Researcher: The target is a YqcC family protein: MPERDYHSEIADRLLILEQHMRDAGLWSDTPPAPEAFRSTVPFFADRMHLGEWLQFVFIVRIRALIEADAPLPGPCAIHPIAEEWLKSMERQHDALLEVIGEIDALISHGAAQASPRH

The starting minibinder is: NEEKKEKLMERIIRIFAKLYKRFLEDSDLDDDDFNEDYQFEFDMFFARVYHRVIKTAADDDIDEDEIEAIARRAMKKFLKEFKRMIKQ

Backbone model:
């Protein structure tokens, strides 16, 4: 009997993340230009804001891993980066940061569960 | 403090970008050879290093030389693992 279905819980949280981003006006109708994805800067920080990275990189990639039943990228620690980004935008997004923290924990625990200790 | 933390992320980003670009150049990979999976692993690794640095900085002020040393050491480890992954 499986202990916990982290993939299902993460998928649920990604939907909540999307909804919070939409409600805050952070969800974009247009992806960054293709040239932005050729950057070798972390998070493509020279070409897009973190909201675009969450929408067009993180959510897309995590959903793809879940659908493929592939290993999760853990440990996951994007909450501190998101917190810094939201502070610099002078916005208060407690609910958004909370779900990002939940996703961090779920991915980290899910990745650890999939790696047998023996 | 708050103002130092806001500058810290930008500093580590610049260090990581410089080291990663040099590695890619030394590996004869070009932009068209860049794999989306490799960039994502790089982003996830950067986030973990940043988290470690801000936890350390919360205890004491970290000067720029110490931040650079932490980032360079971490990046060296990552590039070793990454090089092994590419060759397989």
């Amino acid at each position: 009997m499986p202990e916990r279905d982290y993939h299902s819980e993460i998928a649920d949280r990604l939907l909540i993340l999307e909804q919070h981003m939409r409600d805050a006006g952070l969800w974009s109708d247009t992806p960054p230009a293709p040239e932005a994805f050729r950057s070798t800067v972390p998070f493509f920080a020279d070409r897009m804001h973190l909201g675009e990275w969450l929408q067009f990189v993180f959510i897309v990639r995590i959903r793809a891993l879940i659908e493929a039943d592939a290993p999760l990228p853990g440990p996951c620690a994007i909450h501190p980066i998101a917190e810094e980004w939201l502070k610099s935008m002078e916005r208060q997004h407690d609910a958004l940061l909370e779900v990002i923290g939940e996703i961090d924990a779920l991915i980290s625990h899910g990745a650890a569960q999939a790696s047998p200790r023996h | 403090n708050e103002e130092k933390k806001e500058k810290l992320m930008e500093r580590i980003i610049r260090i990581f970008a410089k080291l990663y670009k040099r590695f890619l150049e030394d590996s004869d990979l070009d932009d068209d050879d860049f794999n989306e999976d490799y960039q994502f692993e790089f982003d996830m690794f950067f986030a973990r290093v940043y988290h470690r640095v801000i936890k350390t900085a919360a205890d004491d002020d970290i000067d720029e030389d110490e931040i650079e040393a932490i980032a360079r050491r971490a990046m060296k480890k990552f590039l070793k693992e990454f090089k092994r992954m590419i060759k397989q």

Modeller: All structures and binding changes here are computed predictions, not observations.

Researcher: The first variant changes the binder's R to K at position 14, Y to F at 50 and F to L at 82. Only Y50 touches the target, at P80 and I81. What's the predicted outcome?

Modeller: An improvement, making this the incumbent. F50 keeps both contacts and adds target E84, as does binder K5. Dropping the hydroxyl may suit this largely nonpolar patch, though no change is isolated.

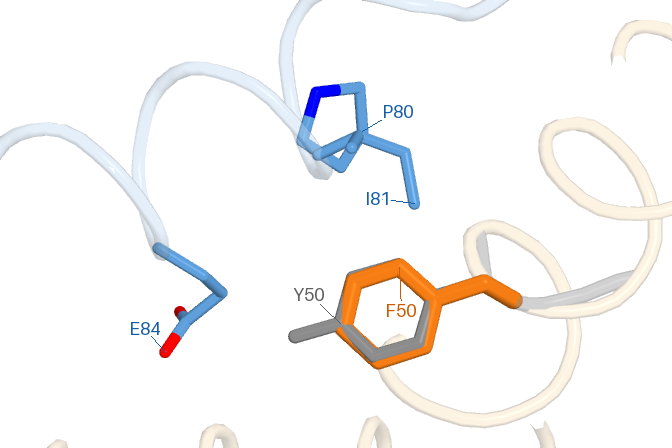
Y to F at position 50, with the old side chain gray, the new orange, and target P80, I81 and E84 blue. Dashes in these pictures mark polar contacts in a single prediction; the text follows the consensus of the predictions, so the two can differ.

Researcher: What do you expect from K to E at position 7, F to L at 34 and A to L at 47? Only A47 makes contact, with target F43 and I78.

Modeller: Probably diminished binding. L47 adds target I81, but contacts with target E84 and V57 are lost elsewhere. The extra bulk may displace the binder.

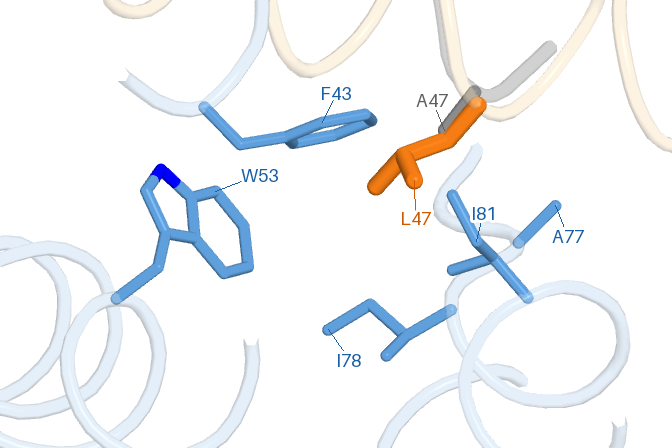
A to L at position 47, near target F43, I78 and I81.

Researcher: Take E to R at position 10, H to K at 51 and E to G at 68. Only H51 meets the target, at A77 and P80. Does the fit improve?

Modeller: Predicted binding improves, and this becomes the incumbent. K51 keeps the same partners, the other two gain none, and binder M9 loses target I81, so the contacts don't explain the gain.

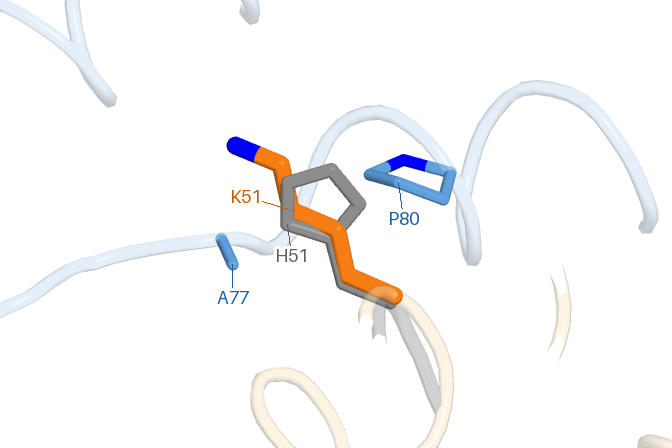
H to K at position 51, beside target A77 and P80.

Researcher: Stronger, weaker or unchanged: M to S at position 9, Y to A at 20 and A to M at 47? M9 touches target E84, Y20 target T40, and A47 target F43 and I78.

Modeller: Much weaker, by prediction. S9 only grazes its partner and A20 loses contact. M47 adds target W53, A77 and I81, yet binder F40 and F46 each lose a partner. Trimming the first helix and crowding the second could both hurt.

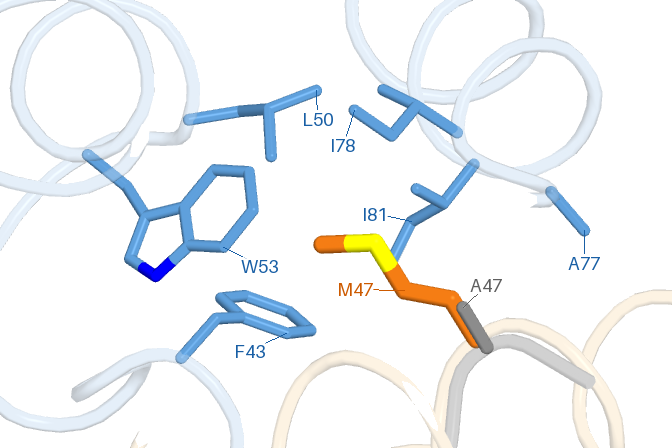
A to M at position 47, among target F43, W53, A77, I78 and I81.

Researcher: Should F to L at position 34, F to R at 42 and F to H at 46 leave binding intact? F34 has no steady contact; the other two rest on target P42, and F46 also on target F43 and I81.

Modeller: Expect a large change for the worse. R42 merely skims the target loop, H46 loses target I81, and binder Q39 loses its hydrogen bond to target V41. Polar replacements probably suit this nonpolar surface poorly.

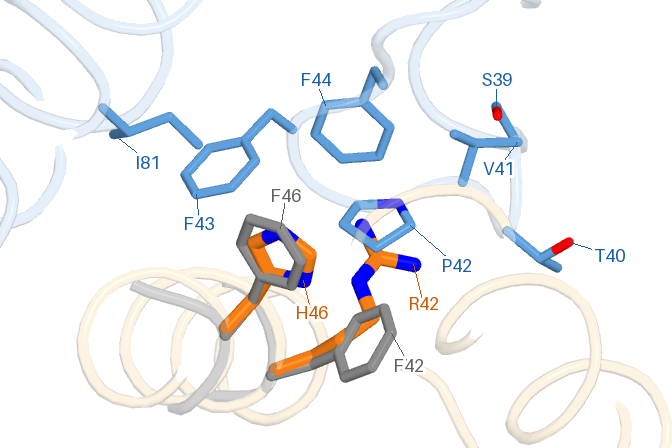
F to R at position 42 and F to H at 46, with target S39 through F44 and I81.

Researcher: How would F to L at position 34 and F to H at 46 fare with A to R at 58 instead? Only F46 has partners, target P42, F43 and I81.

Modeller: Predicted worse than the incumbent. H46 again loses target I81. The drop is smaller with binder F42 retained, suggesting that arginine there adds to the damage.

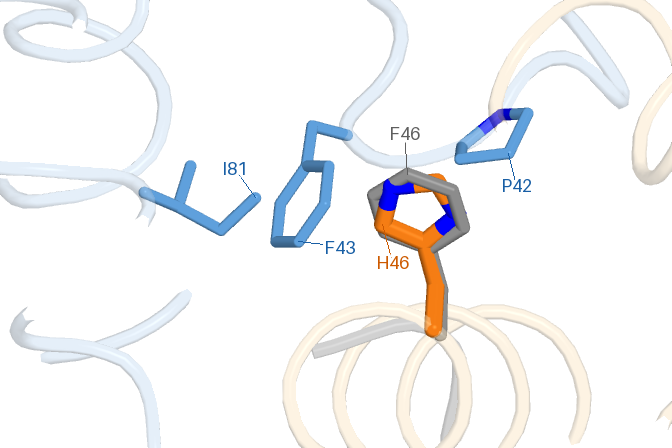
F to H at position 46, near target P42, F43 and I81.

Researcher: What comes of E to P at position 6, F to L at 42 and A to P at 47? E6 grazes target E84, F42 meets target P42, and A47 target F43 and I78.

Modeller: A large predicted reduction, with no reliable placement of the binder. Both prolines fall in helices, where they may break backbone hydrogen bonding.

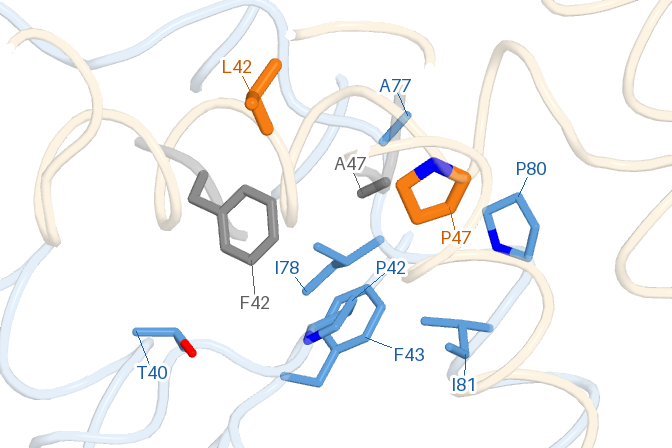
A to P at position 47 and F to L at 42, with target P42, F43 and I78.

Researcher: What is expected of F to R at position 42, A to L at 47 and R to M at 72? F42 covers target P42, A47 faces target F43 and I78, and R72 has no partner.

Modeller: Probably greatly diminished binding. L47 adds target A77, but R42 only brushes the loop, binder Q39 loses its hydrogen bond and binder F46 leaves target I81. Losing a ring and adding bulk may compound each other.

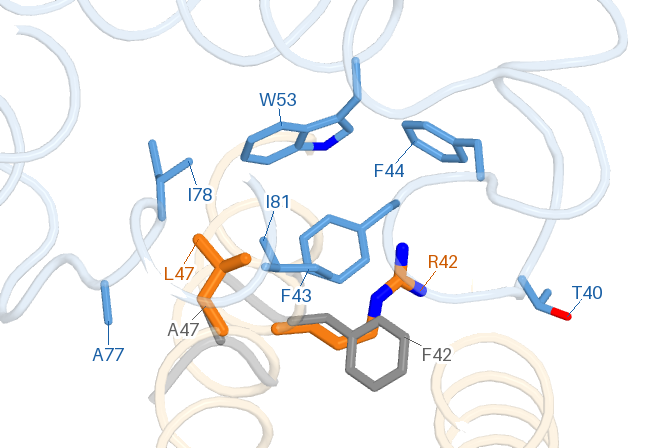
A to L at position 47 and F to R at 42, with target T40, F43, A77 and I78.

Researcher: Do K to E at position 5, F to L at 34 and R to M at 72 improve complementarity? Only K5 makes contact, touching target E84 near the like-charged target K87.

Modeller: No, predicted binding worsens. E5 forms a salt bridge with target K87 but sits against target E84, perhaps trading one repulsion for another. The other changes could also cost something.

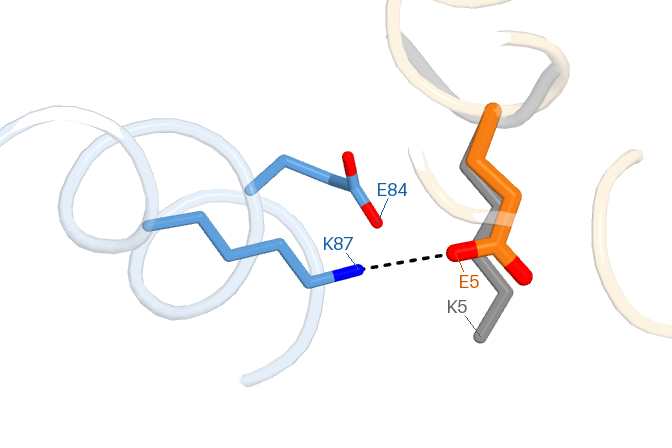
K to E at position 5, beside target E84 and K87.

Researcher: How would you classify D to E at position 37, Q to V at 39 and I to V at 54? D37 forms a salt bridge with target R61, Q39 bonds to the target's V41 backbone and touches its F44, and I54 meets target P80.

Modeller: A weaker predicted binder. E37 and V39 still touch target R61 and F44, but both polar links vanish, and V54 loses contact. Valine's side chain cannot hydrogen bond, which may contribute.

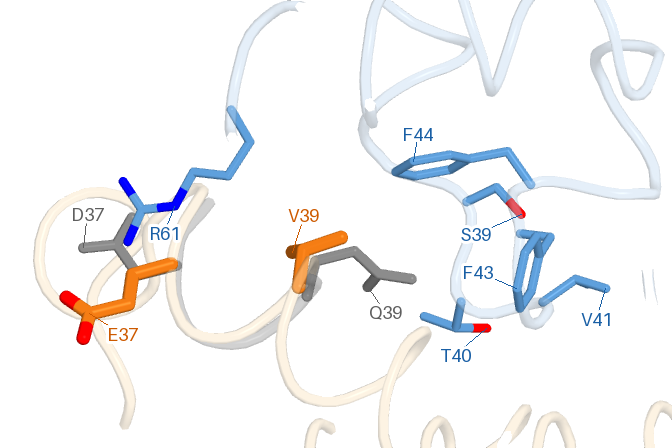
Q to V at position 39 and D to E at 37, with target V41, F44 and R61.

Researcher: Will binding shift with D to N at position 43, F to K at 50 and K to H at 51? D43 hydrogen bonds to the target's W53 and F43 backbone. F50 covers target P80, I81 and E84, and K51 target A77 and P80.

Modeller: It is predicted to shift for the worse. N43 keeps only the backbone hydrogen bond, K50 pairs with target E84 but leaves P80, and H51 just grazes target A77. The new salt bridge apparently cannot offset the losses.

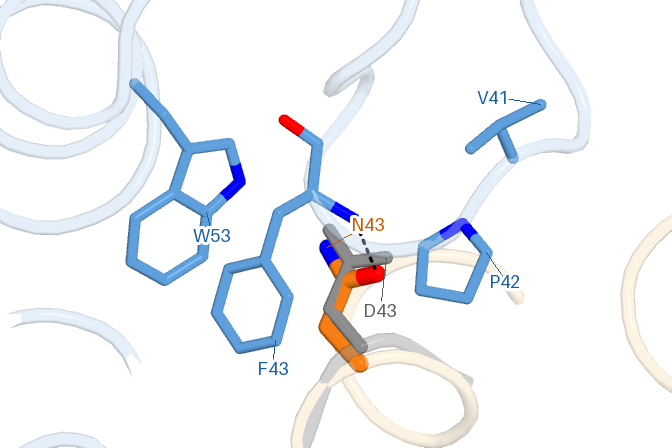
D to N at position 43, near target F43 and W53.

Researcher: How would L to Q at position 24, D to N at 43 and F to M at 50 compare? L24 touches target T40, and the other two have the partners just described.

Modeller: Far worse than the incumbent, as modelled. Q24 hardly reaches its partner, N43 again lacks the bond to target W53, and M50 has no steady contact. Position 50 may need a ring's broad face.

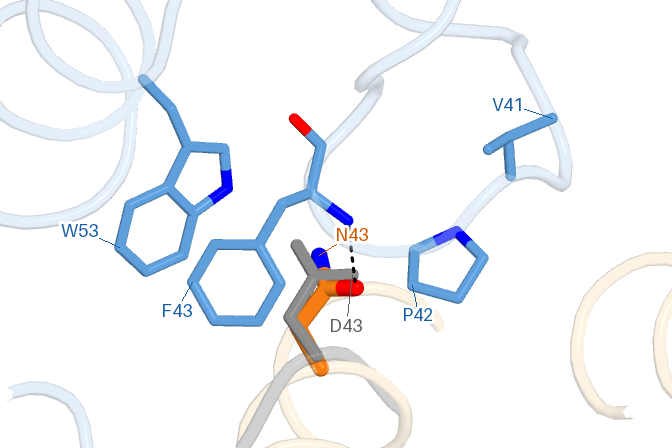
D to N at position 43, with target V41, P42, F43 and W53.

Researcher: What's the outcome of F to A at position 42, R to N at 48 and F to L at 50? F42 meets target P42, R48 bonds to the target's P75 backbone, and F50 spans target P80, I81 and E84.

Modeller: A large reduction in computed binding. N48 preserves the bond, whereas A42 loses contact and L50 only brushes target I81. The missing rings are the likelier cause.

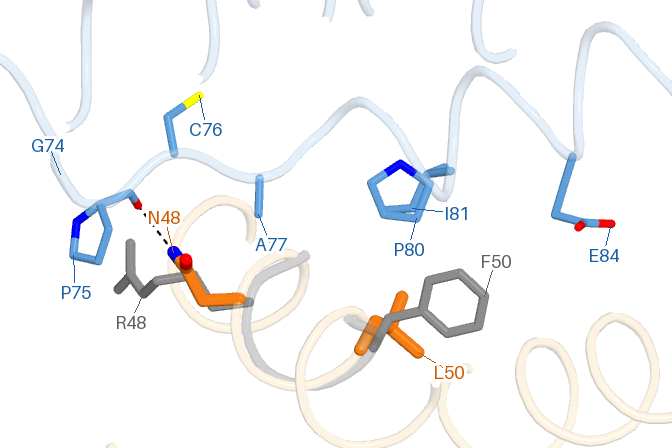
R to N at position 48 and F to L at 50, with target P75, P80, I81 and E84.

Researcher: What do you expect from D to E at position 37, Q to S at 39 and A to L at 47? The originals engage target R61, V41 with F44, and F43 with I78, respectively.

Modeller: Probably diminished binding. E37 loses contact and S39 loses the backbone bond, perhaps being too short. L47 adds target A77 and I81, and binder D32 pairs with target R38, apparently without compensating.

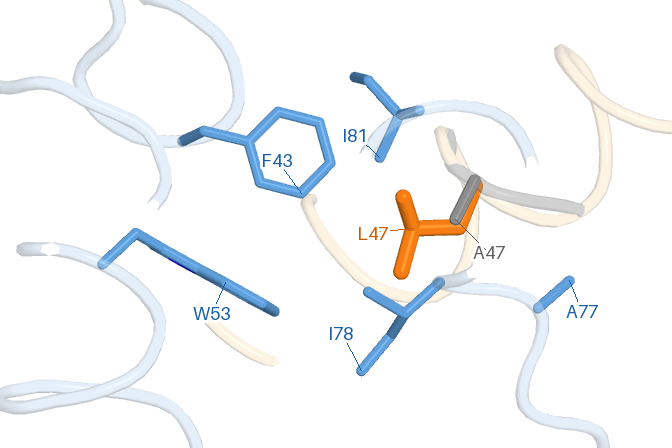
A to L at position 47, among target F43, A77, I78 and I81.

Researcher: Is the fit better with E to L at position 2, A to F at 17 and F to Y at 46? E2 pairs with target K87 near E84, A17 touches target V41, and F46 target P42, F43 and I81.

Modeller: No, predicted binding worsens sharply, and the complex is too uncertain to read contacts from. Crowding at 17, a buried hydroxyl at 46 or the lost charge might be responsible.

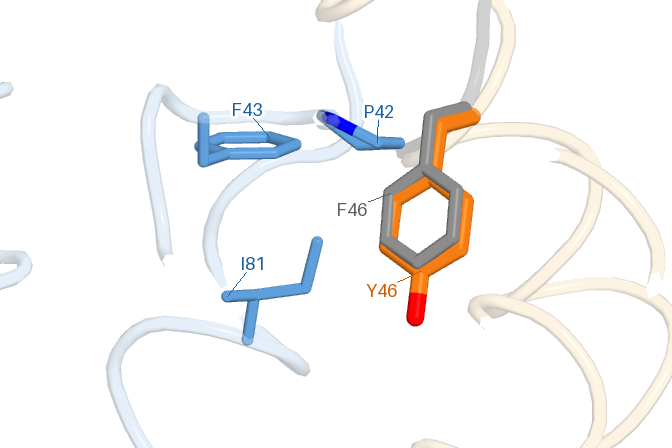
F to Y at position 46, with target P42, F43 and I81.

Researcher: Stronger, weaker or unchanged: K to T at position 21, D to R at 37 and K to L at 51? K21 grazes target T40, D37 pairs with target R61, and K51 meets target A77 and P80.

Modeller: Essentially no predicted change, so the incumbent stays. R37 loses the salt bridge and L51 keeps only target A77, while T21 hydrogen bonds to target T40 and binder D32 pairs with target R38. Gains may balance losses, or the original bridge may matter little.

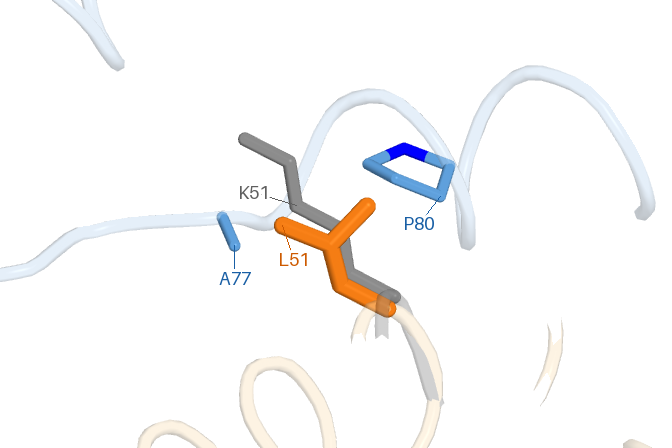
K to L at position 51, beside target A77 and P80.

Researcher: Should F to W at position 16, K to V at 21 and R to F at 48 leave binding intact? F16 and K21 graze target P42 and T40, respectively, and R48 bonds to the target's P75 backbone.

Modeller: Expect much worse binding, with no dependable bound arrangement. Phenylalanine cannot supply that side-chain hydrogen bond and tryptophan may crowd its neighbours, but both are conjectures.

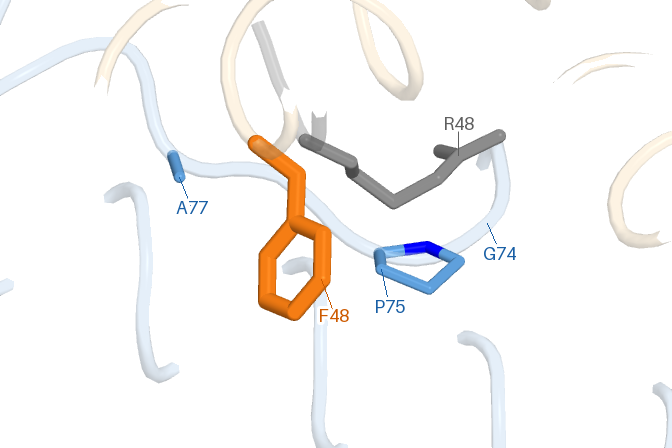
R to F at position 48, with target G74, P75 and A77.

Researcher: Which design comes out best overall?

Modeller: The third variant, predicted to bind better than the start and with a confidently modelled interface. It carries E to R at position 10, R to K at 14, Y to F at 50, H to K at 51, E to G at 68 and F to L at 82: NEEKKEKLMRRIIKIFAKLYKRFLEDSDLDDDDFNEDYQFEFDMFFARVFKRVIKTAADDDIDEDEIGAIARRAMKKFLKELKRMIKQ

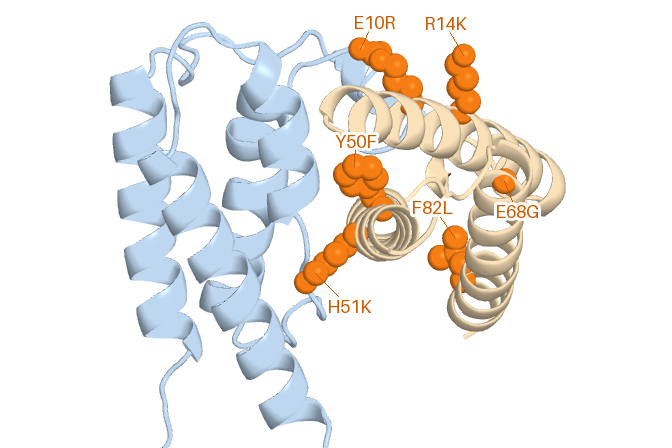
The final complex, with the target pale blue, the binder pale orange and side chains that differ from the start as orange spheres.

Researcher: What does this target want from a binder?

Modeller: Since the changes come in groups, each preference is an inference. The predictions favor an interface carried by the binder's second helix: phenylalanines at 42, 46 and 50 against target P42, F43, P80 and I81, with a small alanine at 47. Binder F40 and M44, never varied, cover further nonpolar surface around target F58, P73 and I78, while A17, Y20 and L24 line target T40 and V41.

They also favor hydrogen bonds from binder Q39, D43 and R48 to the target's loop backbone, with D43 also reaching target W53. Positions 37 and 51 appear more negotiable. They argue against extra bulk at 47, polar or nonaromatic replacements for the three phenylalanines, shorter side chains at 39, and prolines in the helices.